User: What is the target?

Expert: It is precorrin-6A reductase from Lactobacillaceae, or possibly one domain of it, an enzyme of vitamin B12 synthesis.

User: Here are the sequences.

Target: MILLLGGTTESLAVADELTKHKVPFVLSVISDYGAELARRHAKNIVETTFTDESLLSFCHDNQISFILDATHPFARVISQLAMDKANELQIPYLRYERQNIYSKNAKLKMVDSLEEACEYLRTVKGNVYLSTGSKTAPEYAEKLGVDRLHVRVLPTTRVMENLTAAGFIASQIDAIQGPFTVALNYELFKRANSVVVVTKESGRQGGIQEKIAACEQLQIPCIIIRRPQLNYPAVVADLSELKEYLEENYEW

Starting binder, a 65-residue minibinder: QIDFSEMSPQELFEFALENDDPEDALEYLRENGMSDVLKEGFREYKGYYDISDELDEFFDELFGR

The predicted pose of the binder on its target:
């Protein structure tokens, strides 16, 4: 039996693929809302927030022989727990994480910190578009000089006061609620005369793909500050890879 | 346009976490009348996510947990 850890749109697609190939599974979700959405995609659904003890007993009681983790990329507590318990039970663990958003396009620059981003940015002349939030904007201004910065933030009084205190003026601030389409990102980056965009590594709901696509259309580099990564023992990024992995590593 | 009133506690919680600045997102959602739904999302889901101590403390200050 496969335990499919869900809570994402991706997990529903995985559930559909397992069903299509008649692979038995239990889909785990953590909310009534998640269970309602999953009901159309799985017959066997458990609503629970697993702990060390409850995950072990669930896997034992339900004859779980494979853990398939399709949880949100930021749900790192459950992913780490699942890896630890799969190792303890000596069963396979597979992470399903849709897509490597990093094309082999040479214009992406991966960094691990604000400091590393600033090291690169000191070698670049022209305007920097910051899509990294209001909290770190003063630090970028201190390290790079405020005059070359353009920042995108949520429109709140506190944010505007903090940016103004840090030396940003109105023409340097895009105070706009998302989400941002590729086209909207493109026009905002272009209007700011951006030569580079800085963003944090987010999931699909954070709009990282739309930012990258806009940078690609403008032919400007995009600096991505990585999120902390778990050391997954195995990862697949789409349903074709999932199918191949299960054919080789599970009684499919 | 996003309509926050149609979002579940889990969706609002994830919206805040995926924002460029999660603290700004929490404050913005509070100012837009989403305090009760966001508190529910935080209470129910933060145990699944690796939330920084700083963000958890900011939430407590903002909402008076």
């Amino acid at each position: 039996m496969i335990l499919l850890l869900g809570g994402t749109t991706e997990s529903l697609a995985v559930a559909d693929e397992l069903t299509k190939h008649k692979v038995p599974f239990v889909l785990s979700v953590i909310s009534d809302y998640g269970a309602e959405l999953a009901r159309r995609h799985a017959k066997n659904i458990v609503e629970t927030t697993f702990t060390d003890e409850s995950l072990l007993s669930f896997c034992h009681d339900n004859q779980i022989s494979f853990i398939l983790d399709a949880t949100h990329p930021f749900a790192r507590v459950i992913s780490q727990l699942a890896m630890d318990k799969a190792n303890e039970l000596q069963i396979p663990y597979l992470r399903y994480e849709r897509q490597n958003i990093y094309s082999k396009n040479a214009k992406l620059k991966m960094v691990d910190s604000l400091e590393e981003a600033c090291e690169y940015l000191r070698t670049v002349k022209g305007n920097v578009y910051l899509s990294t939030g209001s909290k770190t904007a003063p630090e970028y201004a201190e390290k790079l000089g405020v005059d070359r910065l353009h920042v995108r933030v949520l429109p709140t009084t506190r944010v505007m006061e903090n940016l103004t205190a840090a030396g940003f003026i109105a023409s340097q601030i895009d105070a706009i609620q998302g989400p941002f389409t590729v086209a909207l990102n493109y026009e905002l980056f272009k209007r700011a005369n951006s030569v580079v965009v800085v963003t944090k590594e987010s999931g699909r709901q954070g709009g990282i793909q739309e930012k990258i696509a806009a940078c690609e259309q403008l032919q400007i580099p995009c600096i991505i500050i990585r999120r902390p990564q778990l050391n997954y023992p195995a990862v697949v990024a789409d349903l074709s890879e999932l199918k191949e992995y299960l054919e080789e590593n599970y009684e499919w | 346009q996003i309509d926050f009133s149609e979002m579940s506690p889990q969706e609002l919680f994830e919206f805040a976490l995926e924002n460029d600045d999660p603290e700004d997102a929490l404050e913005y959602l509070r100012e837009n009348g989403m305090s009760d739904v966001l508190k529910e999302g935080f209470r129910e889901y933060k145990g699944y996510y690796d939330i920084s101590d700083e963000l958890d403390e900011f939430f407590d200050e903002l909402f008076g947990r």

Where is the site?

Expert: It spans several target loops and neighbouring helices, including the stretches around Ile30, His72, Ser134, Thr156 and Gly203. All structures here, and all verdicts on binding, are computed rather than measured. Each step mutates the incumbent, the best binder so far.

User: Does E27D+Y45F weaken or strengthen binding?

Expert: It is predicted to strengthen it, and becomes the incumbent. In binder helix 2, the shorter Asp27 trades a salt bridge with target Arg158 for a hydrogen bond to target Thr156. In helix 3, Phe45 rests against the target's Ile30 and Ser31 as tyrosine does, suggesting the hydroxyl is dispensable. Either mutation could supply the gain.

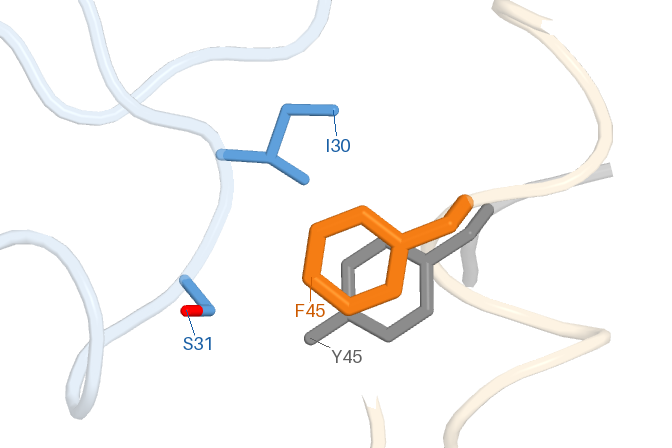
Y45F beside Ile30 and Ser31, with the old side chain gray, the new one orange and target residues blue. These views use one predicted model apiece and draw its polar contacts as dashes; some don't hold up in repeat predictions, and the text doesn't count them.

User: Is E18Q+E54N expected to be affinity-enhancing or affinity-reducing?

Expert: Expected to be strongly reducing, so the incumbent stays. Glu18, in binder helix 1, hydrogen-bonds to the target's His72 and the backbone of Arg204 and Gln205. Neutral Gln18 lies against target Pro179 instead, in a shifted pose. In helix 4, Asn54 gives up a salt bridge to target Lys135. Both lost charges may matter.

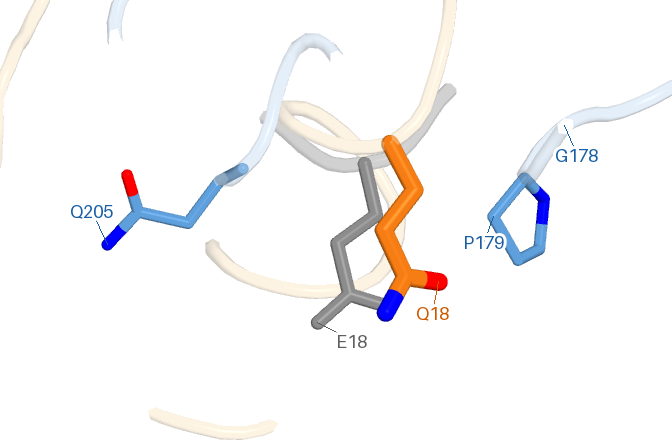
E18Q near target Gly178, Pro179 and Gln205, with the old binder laid onto the new pose.

User: True or false: F4R+D20E would cost the binder some binding.

Expert: True, a loss is predicted. Binder loop residue Phe4 leans on target Gln177, which arginine only grazes. Glu20, also in a loop, keeps aspartate's contacts, including the salt bridge to target Lys211, and adds a hydrogen bond to target Thr199. The lost packing is a plausible cause, though the longer acid may also fit less comfortably.

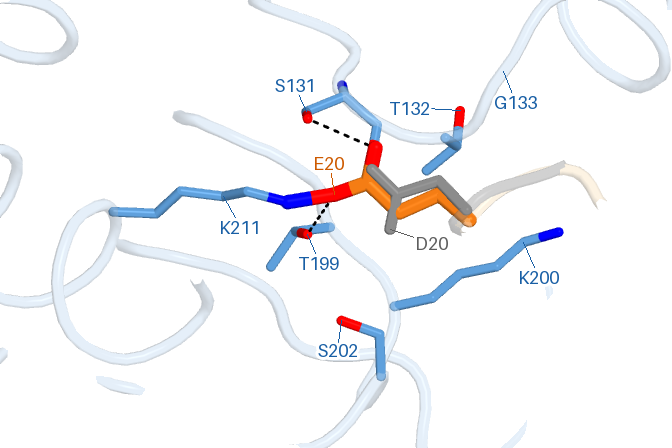
D20E among target Ser131, Thr199, Lys200 and Lys211.

User: Is E23D+Y48F an upgrade or a downgrade?

Expert: A large predicted downgrade, with no reliable placement of the binder. In the incumbent, Glu23 in helix 2 pairs with target Lys135, while Tyr48 in helix 3 nestles among the target's Ile30, Thr49 and Ile78 and hydrogen-bonds to its Phe50 backbone. Phenylalanine lacks the hydroxyl for that bond, but this pair cannot isolate the cause.

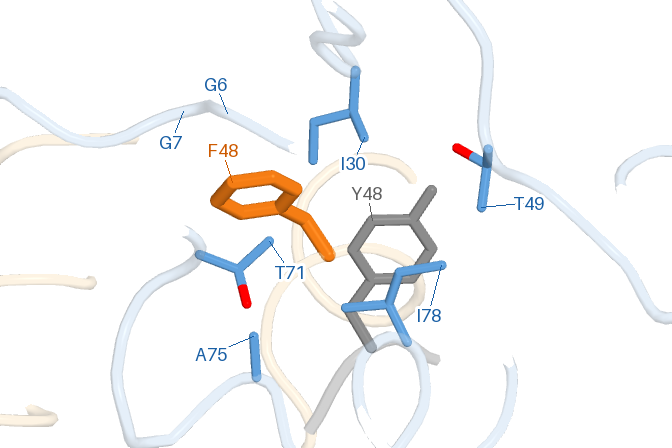
Y48F near target Ile30, Thr49 and Ile78.

User: Would E18N+E23Q tighten or loosen the grip?

Expert: Loosen it greatly, in the model. The binder's Asn18 loses glutamate's hydrogen bonds and only brushes the target's His72 and Phe74, while Gln23 cannot form the salt bridge to target Lys135. Amides seem poor substitutes for this pair of acids.

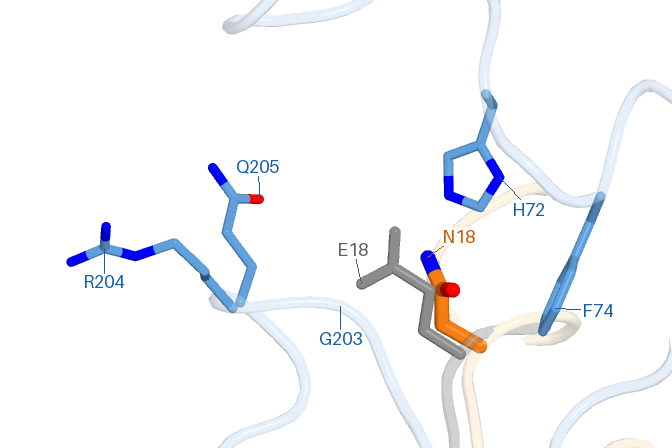
E18N beside target His72, Phe74 and Gln205.

User: Does E18D+E23D weaken or strengthen binding?

Expert: It is predicted to weaken it, though less than the amides do. The binder's Asp23 still pairs with target Lys135. Asp18 hydrogen-bonds to the target backbone around Gln205 but no longer reaches His72. Charge appears to help, and length probably does too.

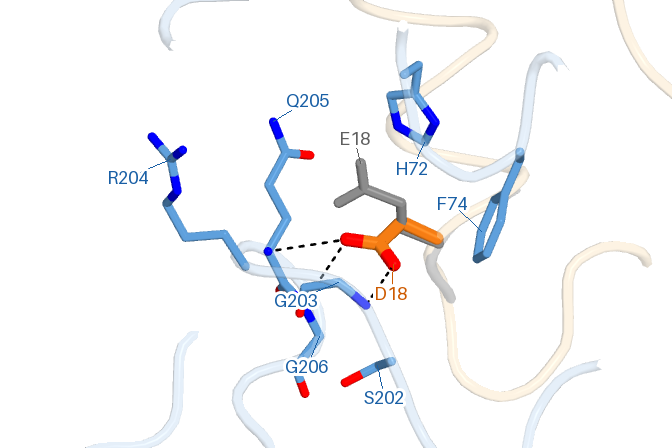
E18D near target His72, Gly203, Gln205 and Gly206.

User: Is E23W+Y49V expected to enhance or reduce affinity?

Expert: Expected to reduce it sharply, and the binder finds no dependable pose. Tryptophan removes the charge facing target Lys135. Binder loop residue Tyr49 lies against the target's His72, Phe74 and Ala75, a partly aromatic surface that valine is probably too small to cover.

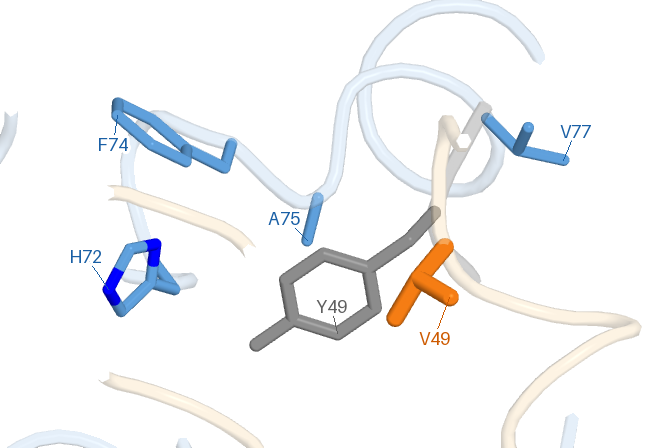
Y49V near target His72, Phe74 and Ala75, with the variant laid onto the earlier design's pose.

User: True or false: D50L+F58D would cost some binding.

Expert: True, the predicted loss is large. In the binder's loop, Leu50 still touches target Arg76 but forfeits aspartate's salt bridge. In helix 4, Asp58 replaces ring packing against target Arg158 with a salt bridge. That new pairing evidently fails to compensate, and a charge replacing phenylalanine might also unsettle the binder's fold.

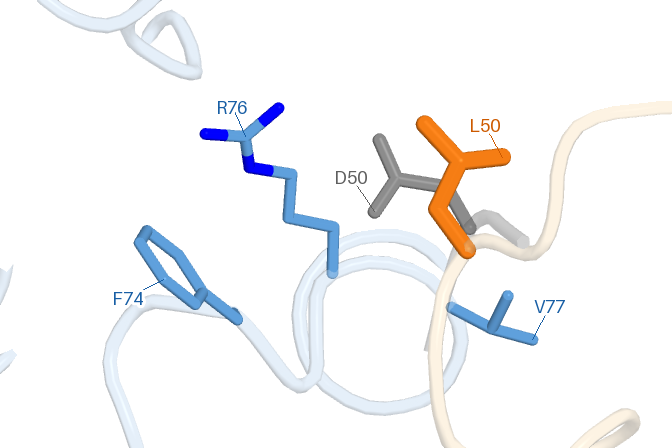
D50L beside target Phe74, Arg76 and Val77.

User: Is Y28M+Y49A an upgrade or a downgrade?

Expert: A steep computed downgrade, leaving the binder's position uncertain. Tyr28, in binder helix 2, covers the target's Leu154, Pro155 and Thr156 and hydrogen-bonds to its Gln177. Flexible methionine offers no flat ring there, and Ala49 removes the ring beside target Phe74. Either loss could be responsible.

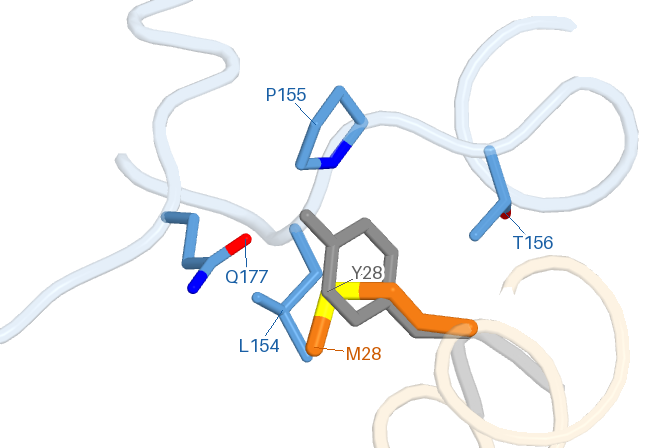
Y28M near target Leu154, Pro155, Thr156 and Gln177, with the variant laid onto the earlier design's pose.

User: Would E23Q+Y49K tighten or loosen the grip?

Expert: The prediction is a far looser grip, with no trustworthy pose. Gln23 removes the charge that pairs with target Lys135, and Lys49 replaces the ring against target His72 and Phe74 with a positive chain. E23Q still allows a pose alongside E18N, which casts suspicion on losing the binder's Tyr49.

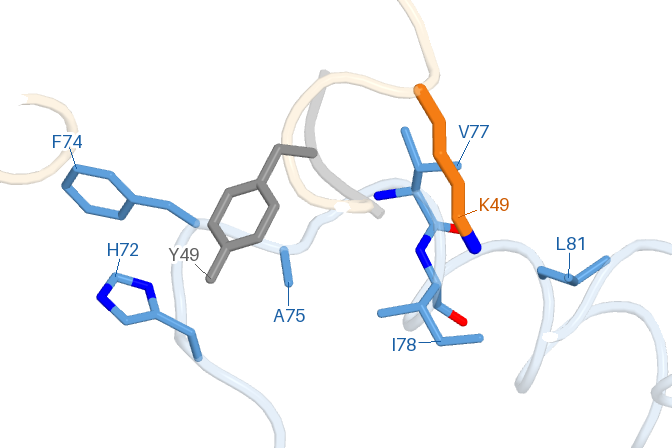
Y49K near target His72, Phe74 and Ala75, with the variant laid onto the earlier design's pose.

User: Does Q10V+D50E weaken or strengthen binding?

Expert: Predicted binding weakens. In binder helix 1, Val10 touches target Tyr33 but cannot make glutamine's hydrogen bond to the target's Gly7 backbone. Glu50 preserves the salt bridge with target Arg76, so position 10 is the likelier culprit.

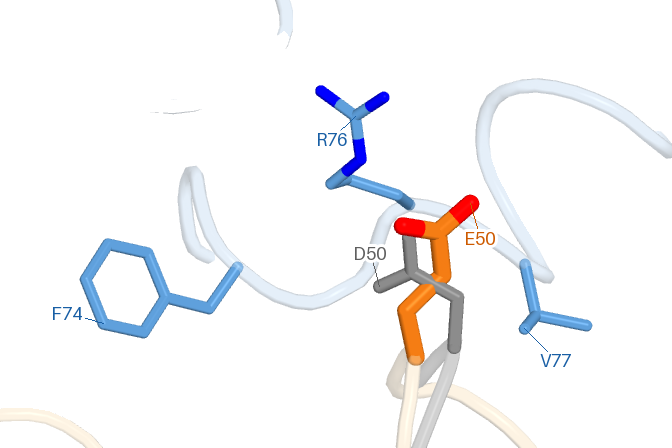
D50E beside target Phe74, Arg76 and Val77.

User: Is Q10T+D24N expected to be enhancing or reducing?

Expert: Expected to be reducing. The binder's Thr10 also loses the bond to target Gly7, perhaps for lack of reach. In helix 2, Asp24 hydrogen-bonds to both the side chain and backbone of target Ser134, whereas Asn24 bonds to the target's Leu154 backbone and Thr156. The new partners apparently do not repay the losses.

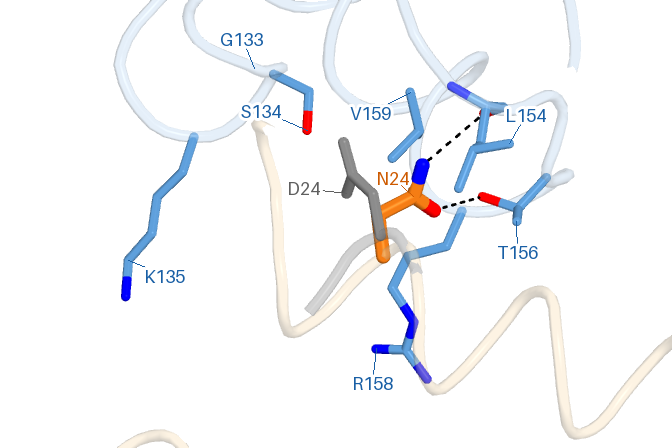
D24N among target Ser134, Leu154, Thr156 and Val159.

User: True or false: F45M+F59Y would cost some binding.

Expert: False; it is predicted to gain binding and becomes the incumbent. The binder's Met45 keeps the hydrophobic contact with target Ile30 but leaves Ser31. Position 59, in helix 4, has no lasting target contact with either ring. Elsewhere, binder Gln10 gains a hydrogen bond to target Ser31, and binder Glu11 one to target Tyr33, so the benefit may be indirect.

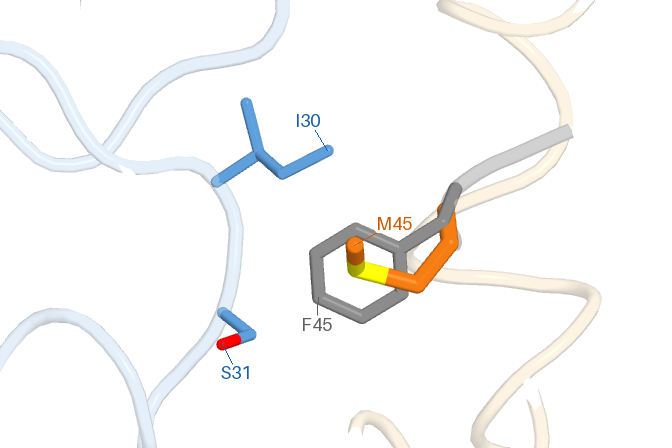
F45M beside target Ile30 and Ser31.

User: Is D21L+F58A an upgrade or a downgrade?

Expert: A major predicted downgrade, without a credible pose. Binder loop residue Asp21 hydrogen-bonds to the backbone of the target's Ser134 and Lys135, which leucine's side chain cannot do. Ala58 also strips away the ring resting on target Arg158.

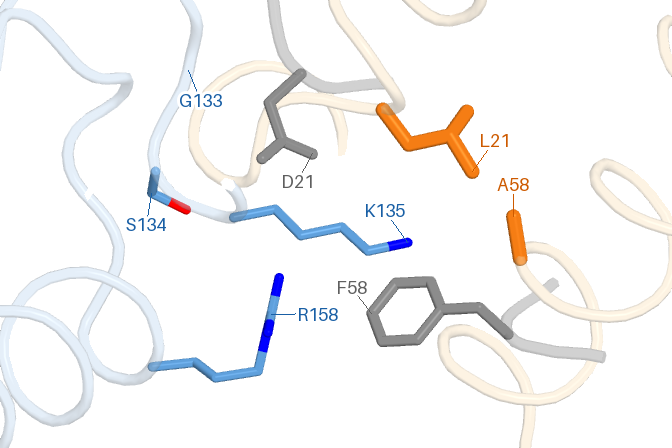
D21L+F58A near target Ser134, Lys135 and Arg158, with the variant laid onto the earlier design's pose.

User: Would N19Q+Y28F tighten or loosen the grip?

Expert: Tighten it, the model says, making this the incumbent. In the binder's loop, Asn19 only skims target Leu154, while the longer Gln19 hydrogen-bonds to the target's Gln205 backbone. Phe28 loses the hydrogen bond to target Gln177 but keeps all of tyrosine's packing, suggesting the ring matters more than the hydroxyl. Neither mutation is tested alone.

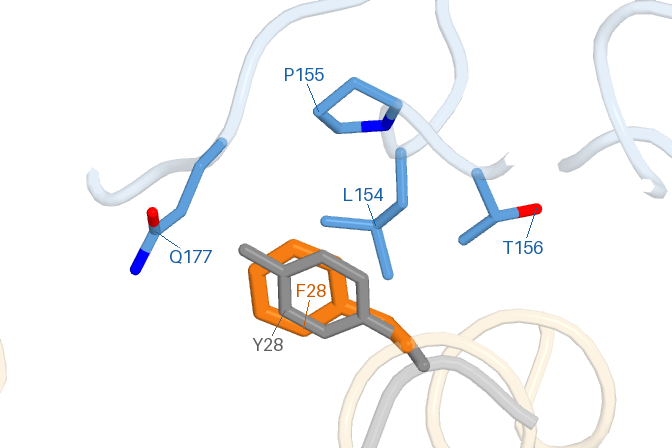
Y28F against target Leu154, Pro155, Thr156 and Gln177.

User: Does Y48F+L62I weaken or strengthen binding?

Expert: It is predicted to weaken it greatly, so the incumbent stands. The binder's Phe48 still touches target Ile30 and Ile78, but loses the hydrogen bond to the target's Phe50 backbone and the main-chain bonds to Arg76 and Val77. Position 62, in helix 4, hardly meets target Arg158 either way. Both Y48F variants fare badly, which implicates the hydroxyl.

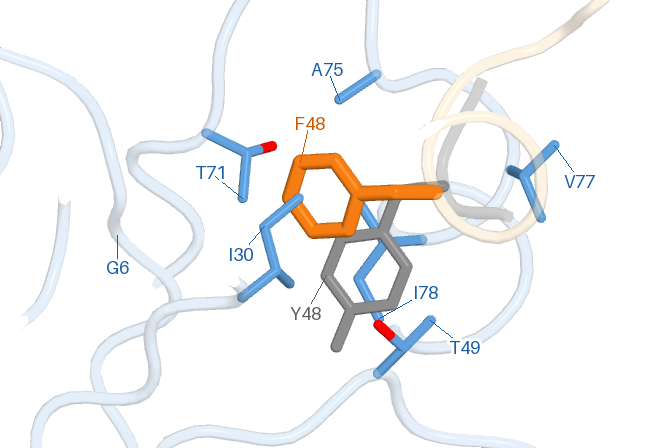
Y48F among target Ile30, Thr49, Ala75 and Ile78.

User: Which design is best overall?

Expert: The incumbent, carrying N19Q+E27D+Y28F+Y45M+F59Y relative to the start. Its predicted binding is far better, and its interface is modelled with confidence.

Final binder: QIDFSEMSPQELFEFALEQDDPEDALDFLRENGMSDVLKEGFREMKGYYDISDELDEFYDELFGR

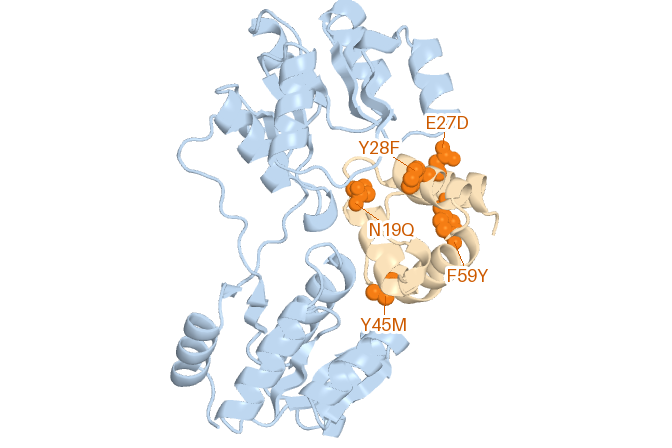
The whole final complex, with the target pale blue, the binder pale orange and side chains that differ from the start as orange spheres.

User: What does this target want from a binder?

Expert: The mutations come in pairs, so single positions remain inferences. The predictions favor acids facing the target's polar loops: binder Glu18 at His72 and the Gln205 backbone, Asp20 at Lys211, and Asp21 and Asp24 around Ser134. They also favor binder Glu23 and Asp50 pairing with target Lys135 and Arg76, and glutamines at binder positions 10 and 19 reaching the target backbone.

For packing, they favor binder Tyr48, hydroxyl included, near target Ile78, Tyr49 against target Phe74, and rings at binder positions 28 and 58, facing target Pro155 and Arg158. Methionine suits position 45, beside target Ile30.

They argue against neutralizing those acids, shortening Glu18 or Gln10, and replacing those rings with small, flexible or charged side chains. A new hydrogen bond or salt bridge does not by itself ensure better predicted binding.